# Antibody Fv variants against Arabidopsis MED18

The target was Mediator of RNA polymerase II transcription subunit 18 (MED18) from Arabidopsis thaliana.

Target sequence: MSMECVVQGIIETQHVEALEILLQGLCGVQRERLRVHELCLRSGPNLGVVSSEVRLLCDLDQPEPTWTVKHVGGAMRGAGADQISVLVRNMIESKVSKNALRMFYALGYKLDHELLKVGFAFHFQRTAHISVSVSSVNKMPKVHAIDEAVPVTPGMQIVDVTAPATSENYSEVAAAVSSFCEFLAPLVHLSKPSISTGVVPTAAAAAASLMSDGGGTTL

Starting Fv, numbered sequentially along each chain: VH: QVQLVQSGAEVKKPGASVKVSCKASGYTFEHYAMNWMRQAPGQGLEWMGFIHAQTGLPMYADKFQGRVTFTLDTSISTAYMELSRLRSDDTAVYYCARDDMFSLYFDYWGQGTLVTVSS VL: DVVMTQSPLSLPVTLGQPASISCRSSQSLVYEDGSTVLHWYLQKPGQSPQLLIYKVSNRDSGVPDRFSGSGSGTDFTLKISRVEAEDVGVYYCMQSTEVPYTFGQGTKLEIK

The two are predicted to dock like this:
């Protein structure tokens, strides 16, 4: 079963360069540029009693944009999940064509919100495949108007740390992610995002949740 | 096929301890939490706690804290519940049941183990 | 602790007639992700409990469609459209929104 481990934090833009240098030391020099248009789609009631969330990701940093669908499923919850320091959730990711958006609309999905994420990513290979991204999160004032995007949290950037996991190894992956996050602790506090941000997120709600949970910059 | 097979009935004296086993088969043991419940004769169900099979971390209901211990032997896919300083009101059928930590319900239960505490 | 209250505690029913069991919680059973974590179990005579309905209204595999669950918030109902002899036993509702997980007192269903 496909899963992912997730922690998040925020960092002030003035500290991003220091974090980038630290990540180069930990992960190597292969810095990826990020410019991703993210569309969050939700099913209507006809597709089930509980709405499901699909994220379409368009990588704008390529000469020919590539599309990925990310189906975000349920997170581990309850007192047992609270014993684990990262969010563990079901997640399936696939390459798709540019026609995927039209197909999901035909299936009864509706656009809940969209984001433009701009920044960089690093990859860390140890016992787990850890991806770290640092990005400004921007919203469009008009549907699909990526050229008009404005920052959701000016002066702050979101730090996402994710690692793929399975039902067989998620506790080991969670430990690896937690250990990795300790190396970043001088510059950013990373913590488990709340389950509610995974069910009904807007960019503003996600940023507000991180700020209230103390997932912000420690400097 | 998923099965939870528990150890046989036990008769104990007050002040003794009992250890009940729950052997799992038909699924990957580490994917689930193992819960323990009990049912006194003619009474309803009472949750005692769980142990996370992958992390080995237990959680005990406050009523049993200090008297109950949950352990695992993952090599044989077996969970254990040990209850110490037994009293006559600990006479009950003890059940193990699994949950997947996503849906938080018990889809499979063991057959039960009767523990009788009498002098 | 979340208190689960069932009614009736004893339910004699004529074979082939409908039955209805109520379960009320002392607080909302809506979890952080918007789902409602209220489940129903049946304990047949001499057997361990078995899952019947999960998350209010979802039948477990192999459960006949004459069983249905409904409700929201704090007030829940299990219905049997036509009671059969194999339905005899004690029905329990359970909440898992917070520890300790708690059960209703049980409803003993009997054939008249």
């Amino acid at each position: 079963m496909s899963m992912e481990c997730v922690v998040q934090g925020i960092i002030e833009t003035q500290h991003v360069e220091a974090l980038e240098i630290l990540l180069q030391g930990l992960c190597g020099v292969q810095r990826e540029r990020l410019r991703v248009h993210e569309l969050c789609l939700r099913s209507g009631p006809n597709l089930g009693v509980v709405s499901s969330e699909v994220r379409l990701l368009c990588d704008l940093d390529q000469p020919e944009p590539t599309w990925t669908v990310k189906h975000v499923g349920g997170a581990m919850r309850g007192a047992g999940a609270d014993q684990i320091s990262v969010l563990v959730r079901n997640m399936i990711e696939s390459k798709v064509s540019k026609n995927a958006l039209r197909m999901f609309y035909a299936l009864g999905y509706k656009l809940d919100h969209e984001l433009l994420k701009v920044g960089f990513a690093f990859h860390f290979q140890r016992t787990a495949h850890i991806s770290v991204s640092v990005s400004s999160v921007n919203k469009m004032p008009k549907v699909h108007a990526i050229d008009e995007a404005v920052p959701v949290t000016p002066g702050m950037q979101i730090v996402d740390v994710t690692a793929p996991a399975t039902s067989e190894n998620y506790s080991e992956v969670a430990a690896a992610v937690s250990s990795f996050c300790e190396f970043l602790a001088p510059l950013v506090h990373l913590s488990k995002p709340s389950i509610s941000t995974g069910v009904v997120p807007t960019a503003a709600a996600a940023a507000a949740s991180l700020m209230s949970d103390g997932g912000g910059t420690t400097l | 096929q998923v099965q939870l097979v528990q150890s046989g009935a036990e008769v104990k004296k007050p002040g003794a301890s009992v250890k009940v086993s729950c052997k799992a088969s038909g699924y990957t043991f580490e994917h689930y939490a193992m819960n323990w419940m009990r049912q006194a004769p003619g009474q309803g169900l009472e949750w005692m706690g769980f142990i996370h099979a992958q992390t080995g971390l237990p959680m005990y209901a406050d009523k049993f804290q200090g008297r109950v211990t949950f352990t695992l032997d993952t090599s044989i896919s077996t969970a254990y519940m040990e209850l110490s300083r037994l009293r006559s009101d600990d006479t009950a059928v003890y059940y193990c049941a699994r949950d997947d930590m996503f849906s938080l319900y018990f889809d499979y239960w063991g057959q039960g183990t009767l523990v009788t505490v009498s002098s | 602790d979340v208190v689960m209250t069932q009614s009736p505690l004893s339910l004699p029913v004529t074979l082939g007639q409908p039955a209805s069991i109520s379960c009320r919680s002392s607080q909302s059973l809506v979890y952080e992700d918007g789902s409602t974590v209220l489940h129903w179990y049946l304990q047949k005579p001499g057997q361990s409990p078995q899952l019947l309905i999960y998350k209010v209204s979802n039948r477990d595999s192999g459960v006949p469609d004459r069983f249905s669950g409904s409700g929201s918030g704090t007030d829940f109902t299990l219905k049997i459209s036509r009671v059969e002899a194999e339905d005899v036993g004690v029905y329990y509702c359970m909440q898992s929104t917070e520890v300790p997980y708690t059960f209703g007192q049980g409803t003993k269903l009997e054939i008249k």

All structures and binding effects here were computed rather than measured, and may be mistaken.

Round 1. Heavy-chain H31T/F102T moved predicted binding downward. In the template (the best design so far), heavy-chain H31 had rested against target S167 and E168, while heavy-chain F102 lay against target M3, G74, A75, M76 and N90. The variant could not be placed reliably. Losing the broad aromatic contact was a plausible cause, although neither edit was tested alone.

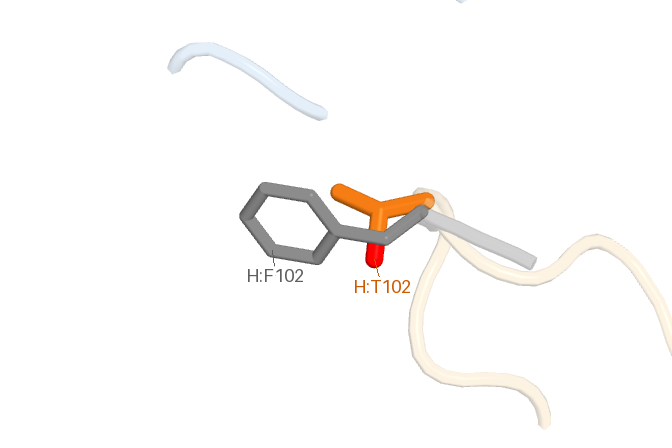
Heavy-chain F102T, with the old binder overlaid on the new pose, the old side chain gray and the new one orange; target residues, blue in close-ups, are too distant to draw here. These views use one predicted model apiece and draw its polar contacts as dashes; the text counts only contacts that most of the models share.

Round 2. Carrying light-chain S35N/V37L, the modelled complex appeared more stable than the template. Light-chain S35 had hydrogen-bonded to target R77, whereas the asparagine packed against it. Light-chain position 37 only grazed R77 with either side chain, and heavy-chain M101 gained contact with target G80. The fit around the arginine may have improved, but the edits' contributions could not be separated. Both were carried forward.

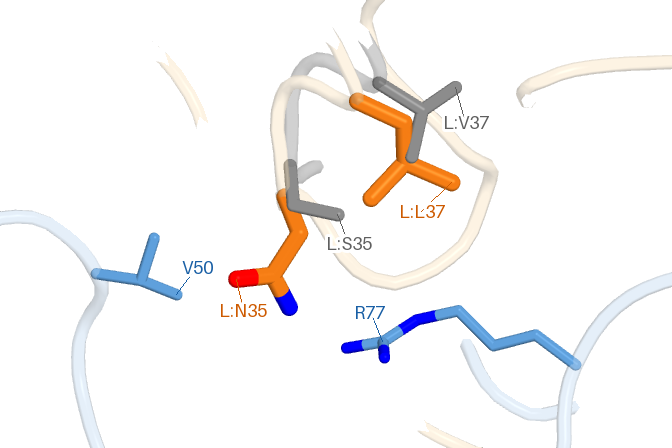
Light-chain S35N/V37L with target V50 and R77.

Round 3. Heavy-chain H52Y left the predicted interaction essentially undisturbed. The histidine had packed against target Y170 and hydrogen-bonded to it; the tyrosine lay against target Q83 and I84 instead. Heavy-chain H31 picked up contacts with Y170 but lost its hydrogen bond to target E168, and heavy-chain Q54 lost its bond to the target S167 backbone. Gains and losses seemingly cancelled, and the template was retained.

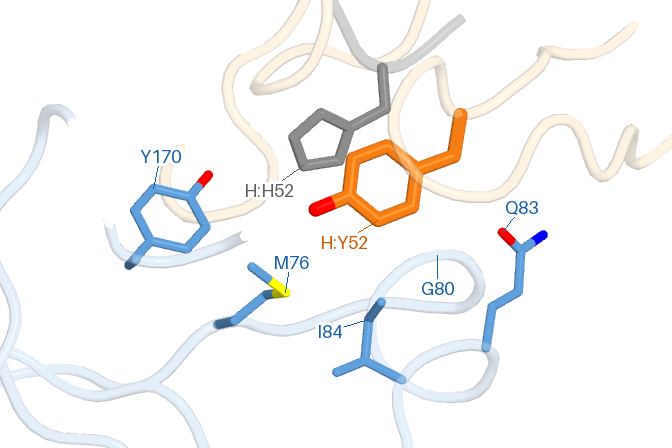
Heavy-chain H52Y with target M76, G80, Q83, I84 and Y170.

Round 4. Light-chain E32Q moved predicted binding in neither direction. Both side chains leaned on target I195, suggesting that this contact did not need the negative charge. Heavy-chain M101 lost touch with target M76 at no evident cost. The edit was not kept.

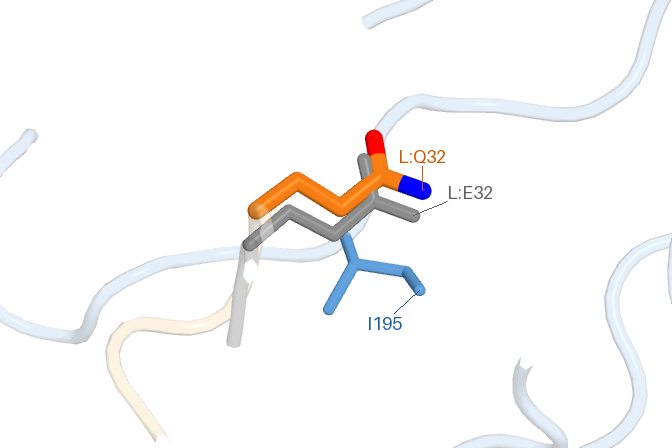
Light-chain E32Q with target I195.

Round 5. With light-chain D33F/N35S, the modelled complex appeared far less stable than the template. Light-chain D33 had formed a salt bridge with target R77 and touched target I195, while light-chain N35 lay against R77. No dependable binding arrangement emerged afterwards. Serine had been tolerated in the starting design, so the likelier cause was the exchange of the arginine's charge partner for a bulky nonpolar ring. Both edits were dropped.

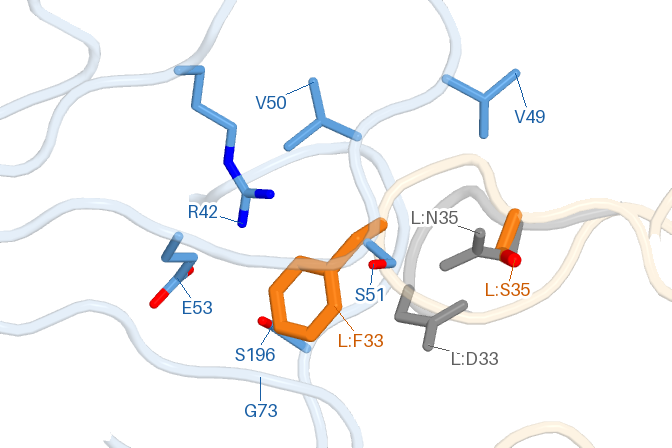
Light-chain D33F/N35S, with the old binder overlaid on the new pose, near target R42, V49, V50, S51, E53, G73 and S196.

Round 6. Due to heavy-chain L104K, the predicted interaction was severely undermined. The leucine had packed against target R77, and with lysine the Fv's position became uncertain. A positive charge beside the arginine, with light-chain K55 already close, would probably be repelled. The template kept its leucine.

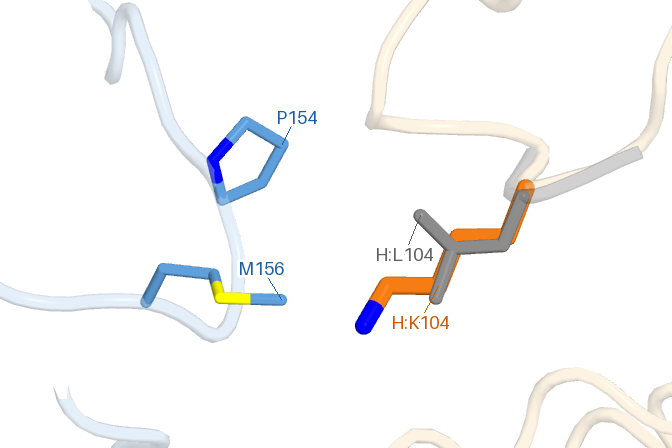
Heavy-chain L104K, with the old binder overlaid on the new pose, near target P154 and M156.

Round 7. Heavy-chain T55Y sent predicted binding sharply downward. The threonine had only brushed target S171, and the variant gave no trustworthy contacts to compare. So slight a contact did not explain the loss, though a large ring may have crowded the site or distorted CDR-H2. The edit was discarded.

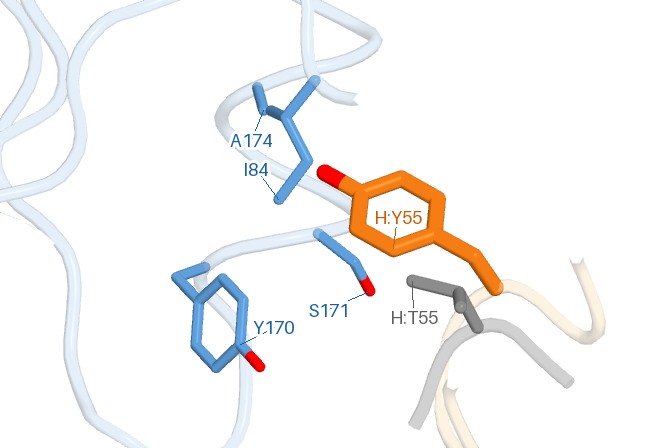
Heavy-chain T55Y with target I84, Y170, S171 and A174.

Round 8. Carrying heavy-chain H52N, the modelled complex appeared far more stable than the template. Asparagine kept the hydrogen bond to target Y170 without the histidine's packing, and heavy-chain M101 lost contact with target G80. A compact amide may have made that bond with less strain, but the contacts alone did not account for so large a gain. This variant became the template.

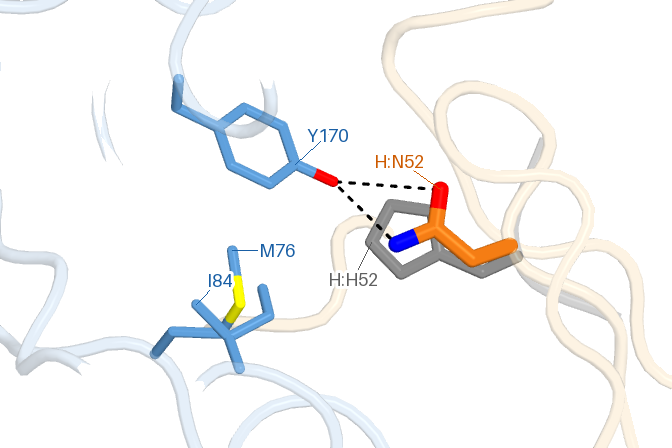
Heavy-chain H52N with target M76, I84 and Y170.

Round 9. Light-chain L37K greatly undermined the predicted interaction. Leucine, like valine before it, had sat at the fringe of target R77; the lysine variant found no convincing placement. As in round 6, added positive charge near the arginine was a likely cause. The template was unchanged.

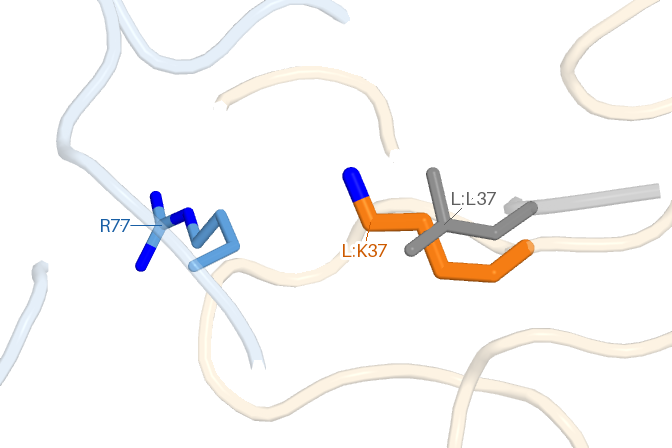
Light-chain L37K with target R77.

Round 10. For heavy-chain L104Y/light-chain E32I, the direction of predicted binding was steeply downward. Heavy-chain L104 had contacted target R77, and light-chain E32 target I195, but the new complex was too uncertain to interpret. Tyrosine may have been too bulky beside the arginine, or branched isoleucine may have disturbed CDR-L1. Neither edit was isolated, and neither was kept.

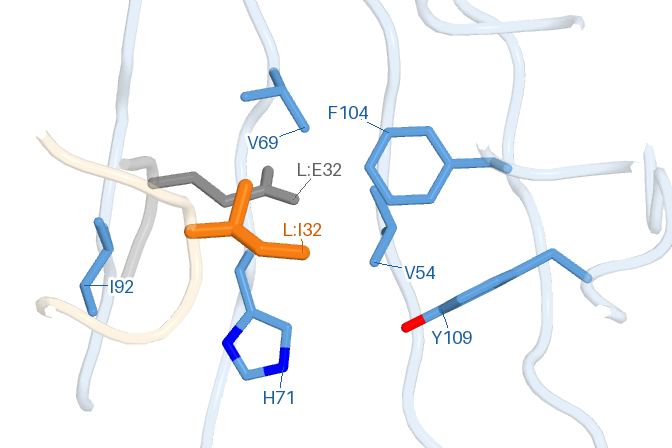
Light-chain E32I, with the old binder overlaid on the new pose, near target V54, V69, H71, I92, F104 and Y109.

Round 11. With heavy-chain E30K/H31S, the modelled complex appeared slightly more stable than the template. Heavy-chain E30 had made no lasting contact, whereas the lysine lay against target E168 and hydrogen-bonded to its backbone. Heavy-chain S31 gave up the histidine's contacts with E168 but formed hydrogen bonds with target S167. Heavy-chain T28, Q54 and M101 gained packing against target E168, N169 and Y170, respectively. Better charge matching and a small hydroxyl side chain may both have suited this acidic, polar loop. The pair entered the template.

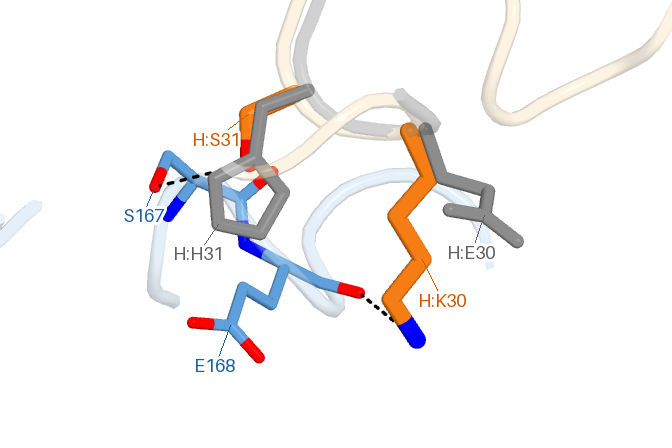
Heavy-chain E30K/H31S with target S167 and E168.

Round 12. Due to light-chain Y31R/E32L, the predicted interaction was greatly weakened. Light-chain Y31 had lain against target R77 and hydrogen-bonded to the target G78 backbone; its replacement held no steady contact. Light-chain L32 shifted from target I195 to S196 and T197, and light-chain D33 gained backbone hydrogen bonds along that stretch. These apparently did not offset replacing an aromatic partner of R77 with a like charge, although the leucine may also have contributed. The template was retained.

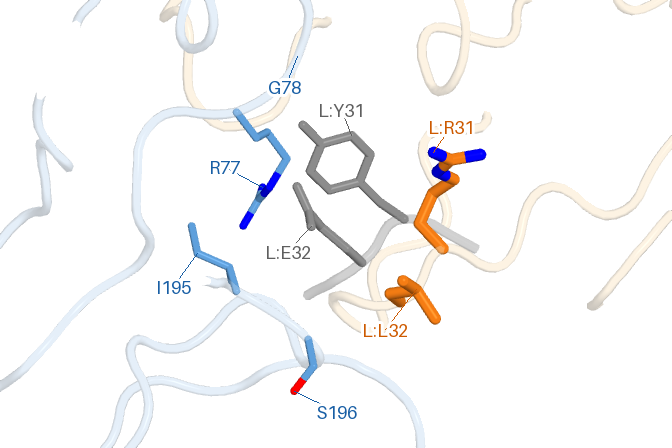
Light-chain Y31R/E32L with target R77, G78, I195 and S196.

Round 13. Heavy-chain T28F left predicted binding about level. Either side chain packed against target E168. Light-chain D33 gained a backbone hydrogen bond with target G198, while heavy-chain K30 and F102 lost packing against target E168 and R89, respectively. The ring seemed to offer no net benefit beside a glutamate and was not adopted.

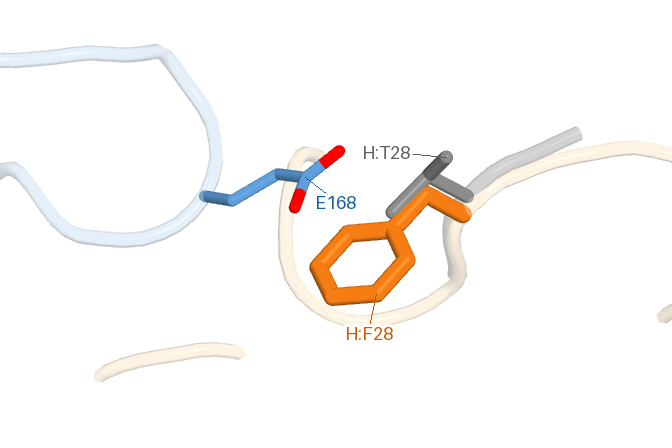
Heavy-chain T28F with target E168.

Round 14. Carrying light-chain D33N, the modelled complex appeared less stable than the template. The salt bridge to target R77 disappeared, although the asparagine packed along target I195 to T197 and made backbone hydrogen bonds with T197 and G198. Heavy-chain S31, M59 and M101 also lost contacts. Because aspartate and asparagine are similar in size, the result pointed to the value of the negative charge. The aspartate stayed.

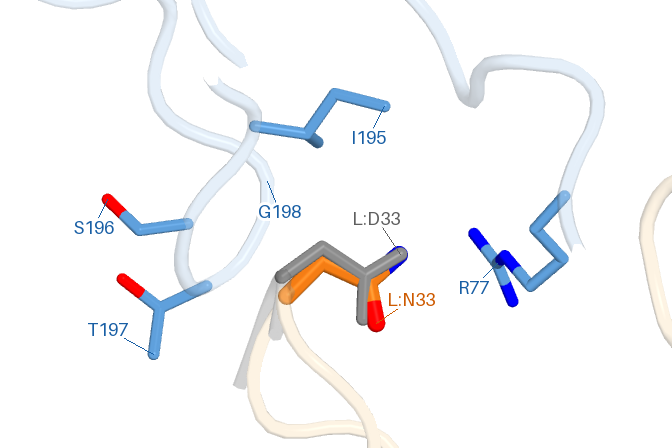
Light-chain D33N with target R77, I195, S196, T197 and G198.

The best design overall was the template from round 11, carrying heavy-chain E30K/H31S/H52N and light-chain S35N/V37L. Its interface was modelled with confidence, and its predicted binding was far better than that of the start.

Final sequence: VH: QVQLVQSGAEVKKPGASVKVSCKASGYTFKSYAMNWMRQAPGQGLEWMGFINAQTGLPMYADKFQGRVTFTLDTSISTAYMELSRLRSDDTAVYYCARDDMFSLYFDYWGQGTLVTVSS VL: DVVMTQSPLSLPVTLGQPASISCRSSQSLVYEDGNTLLHWYLQKPGQSPQLLIYKVSNRDSGVPDRFSGSGSGTDFTLKISRVEAEDVGVYYCMQSTEVPYTFGQGTKLEIK

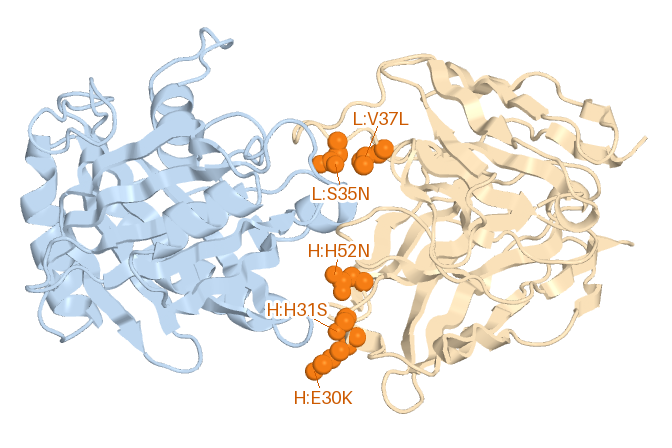
The whole final complex, with the target pale blue, the binder pale orange and side chains that differ from the start as orange spheres.

The predictions favored a binder that surrounded target R77 with an acid at light-chain 33, a tyrosine at light-chain 31 and a leucine at heavy-chain 104. Asparagine and leucine at light-chain 35 and 37 were preferred as a pair. Heavy-chain M101 and F102 held R77 through their backbones, and the phenylalanine covered the neighboring surface, though its importance was not tested separately.

Along target S167 to S171, the predictions favored polar partners: above all asparagine at heavy-chain 52, alongside the unvaried heavy-chain Q54, with a slight further gain from lysine and serine together at heavy-chain 30 and 31. Phenylalanine at heavy-chain 28 and glutamine at light-chain 32 made little difference. The changes to avoid were added positive charge near target R77, loss of the acid that paired with it, and a bulky ring at heavy-chain 55.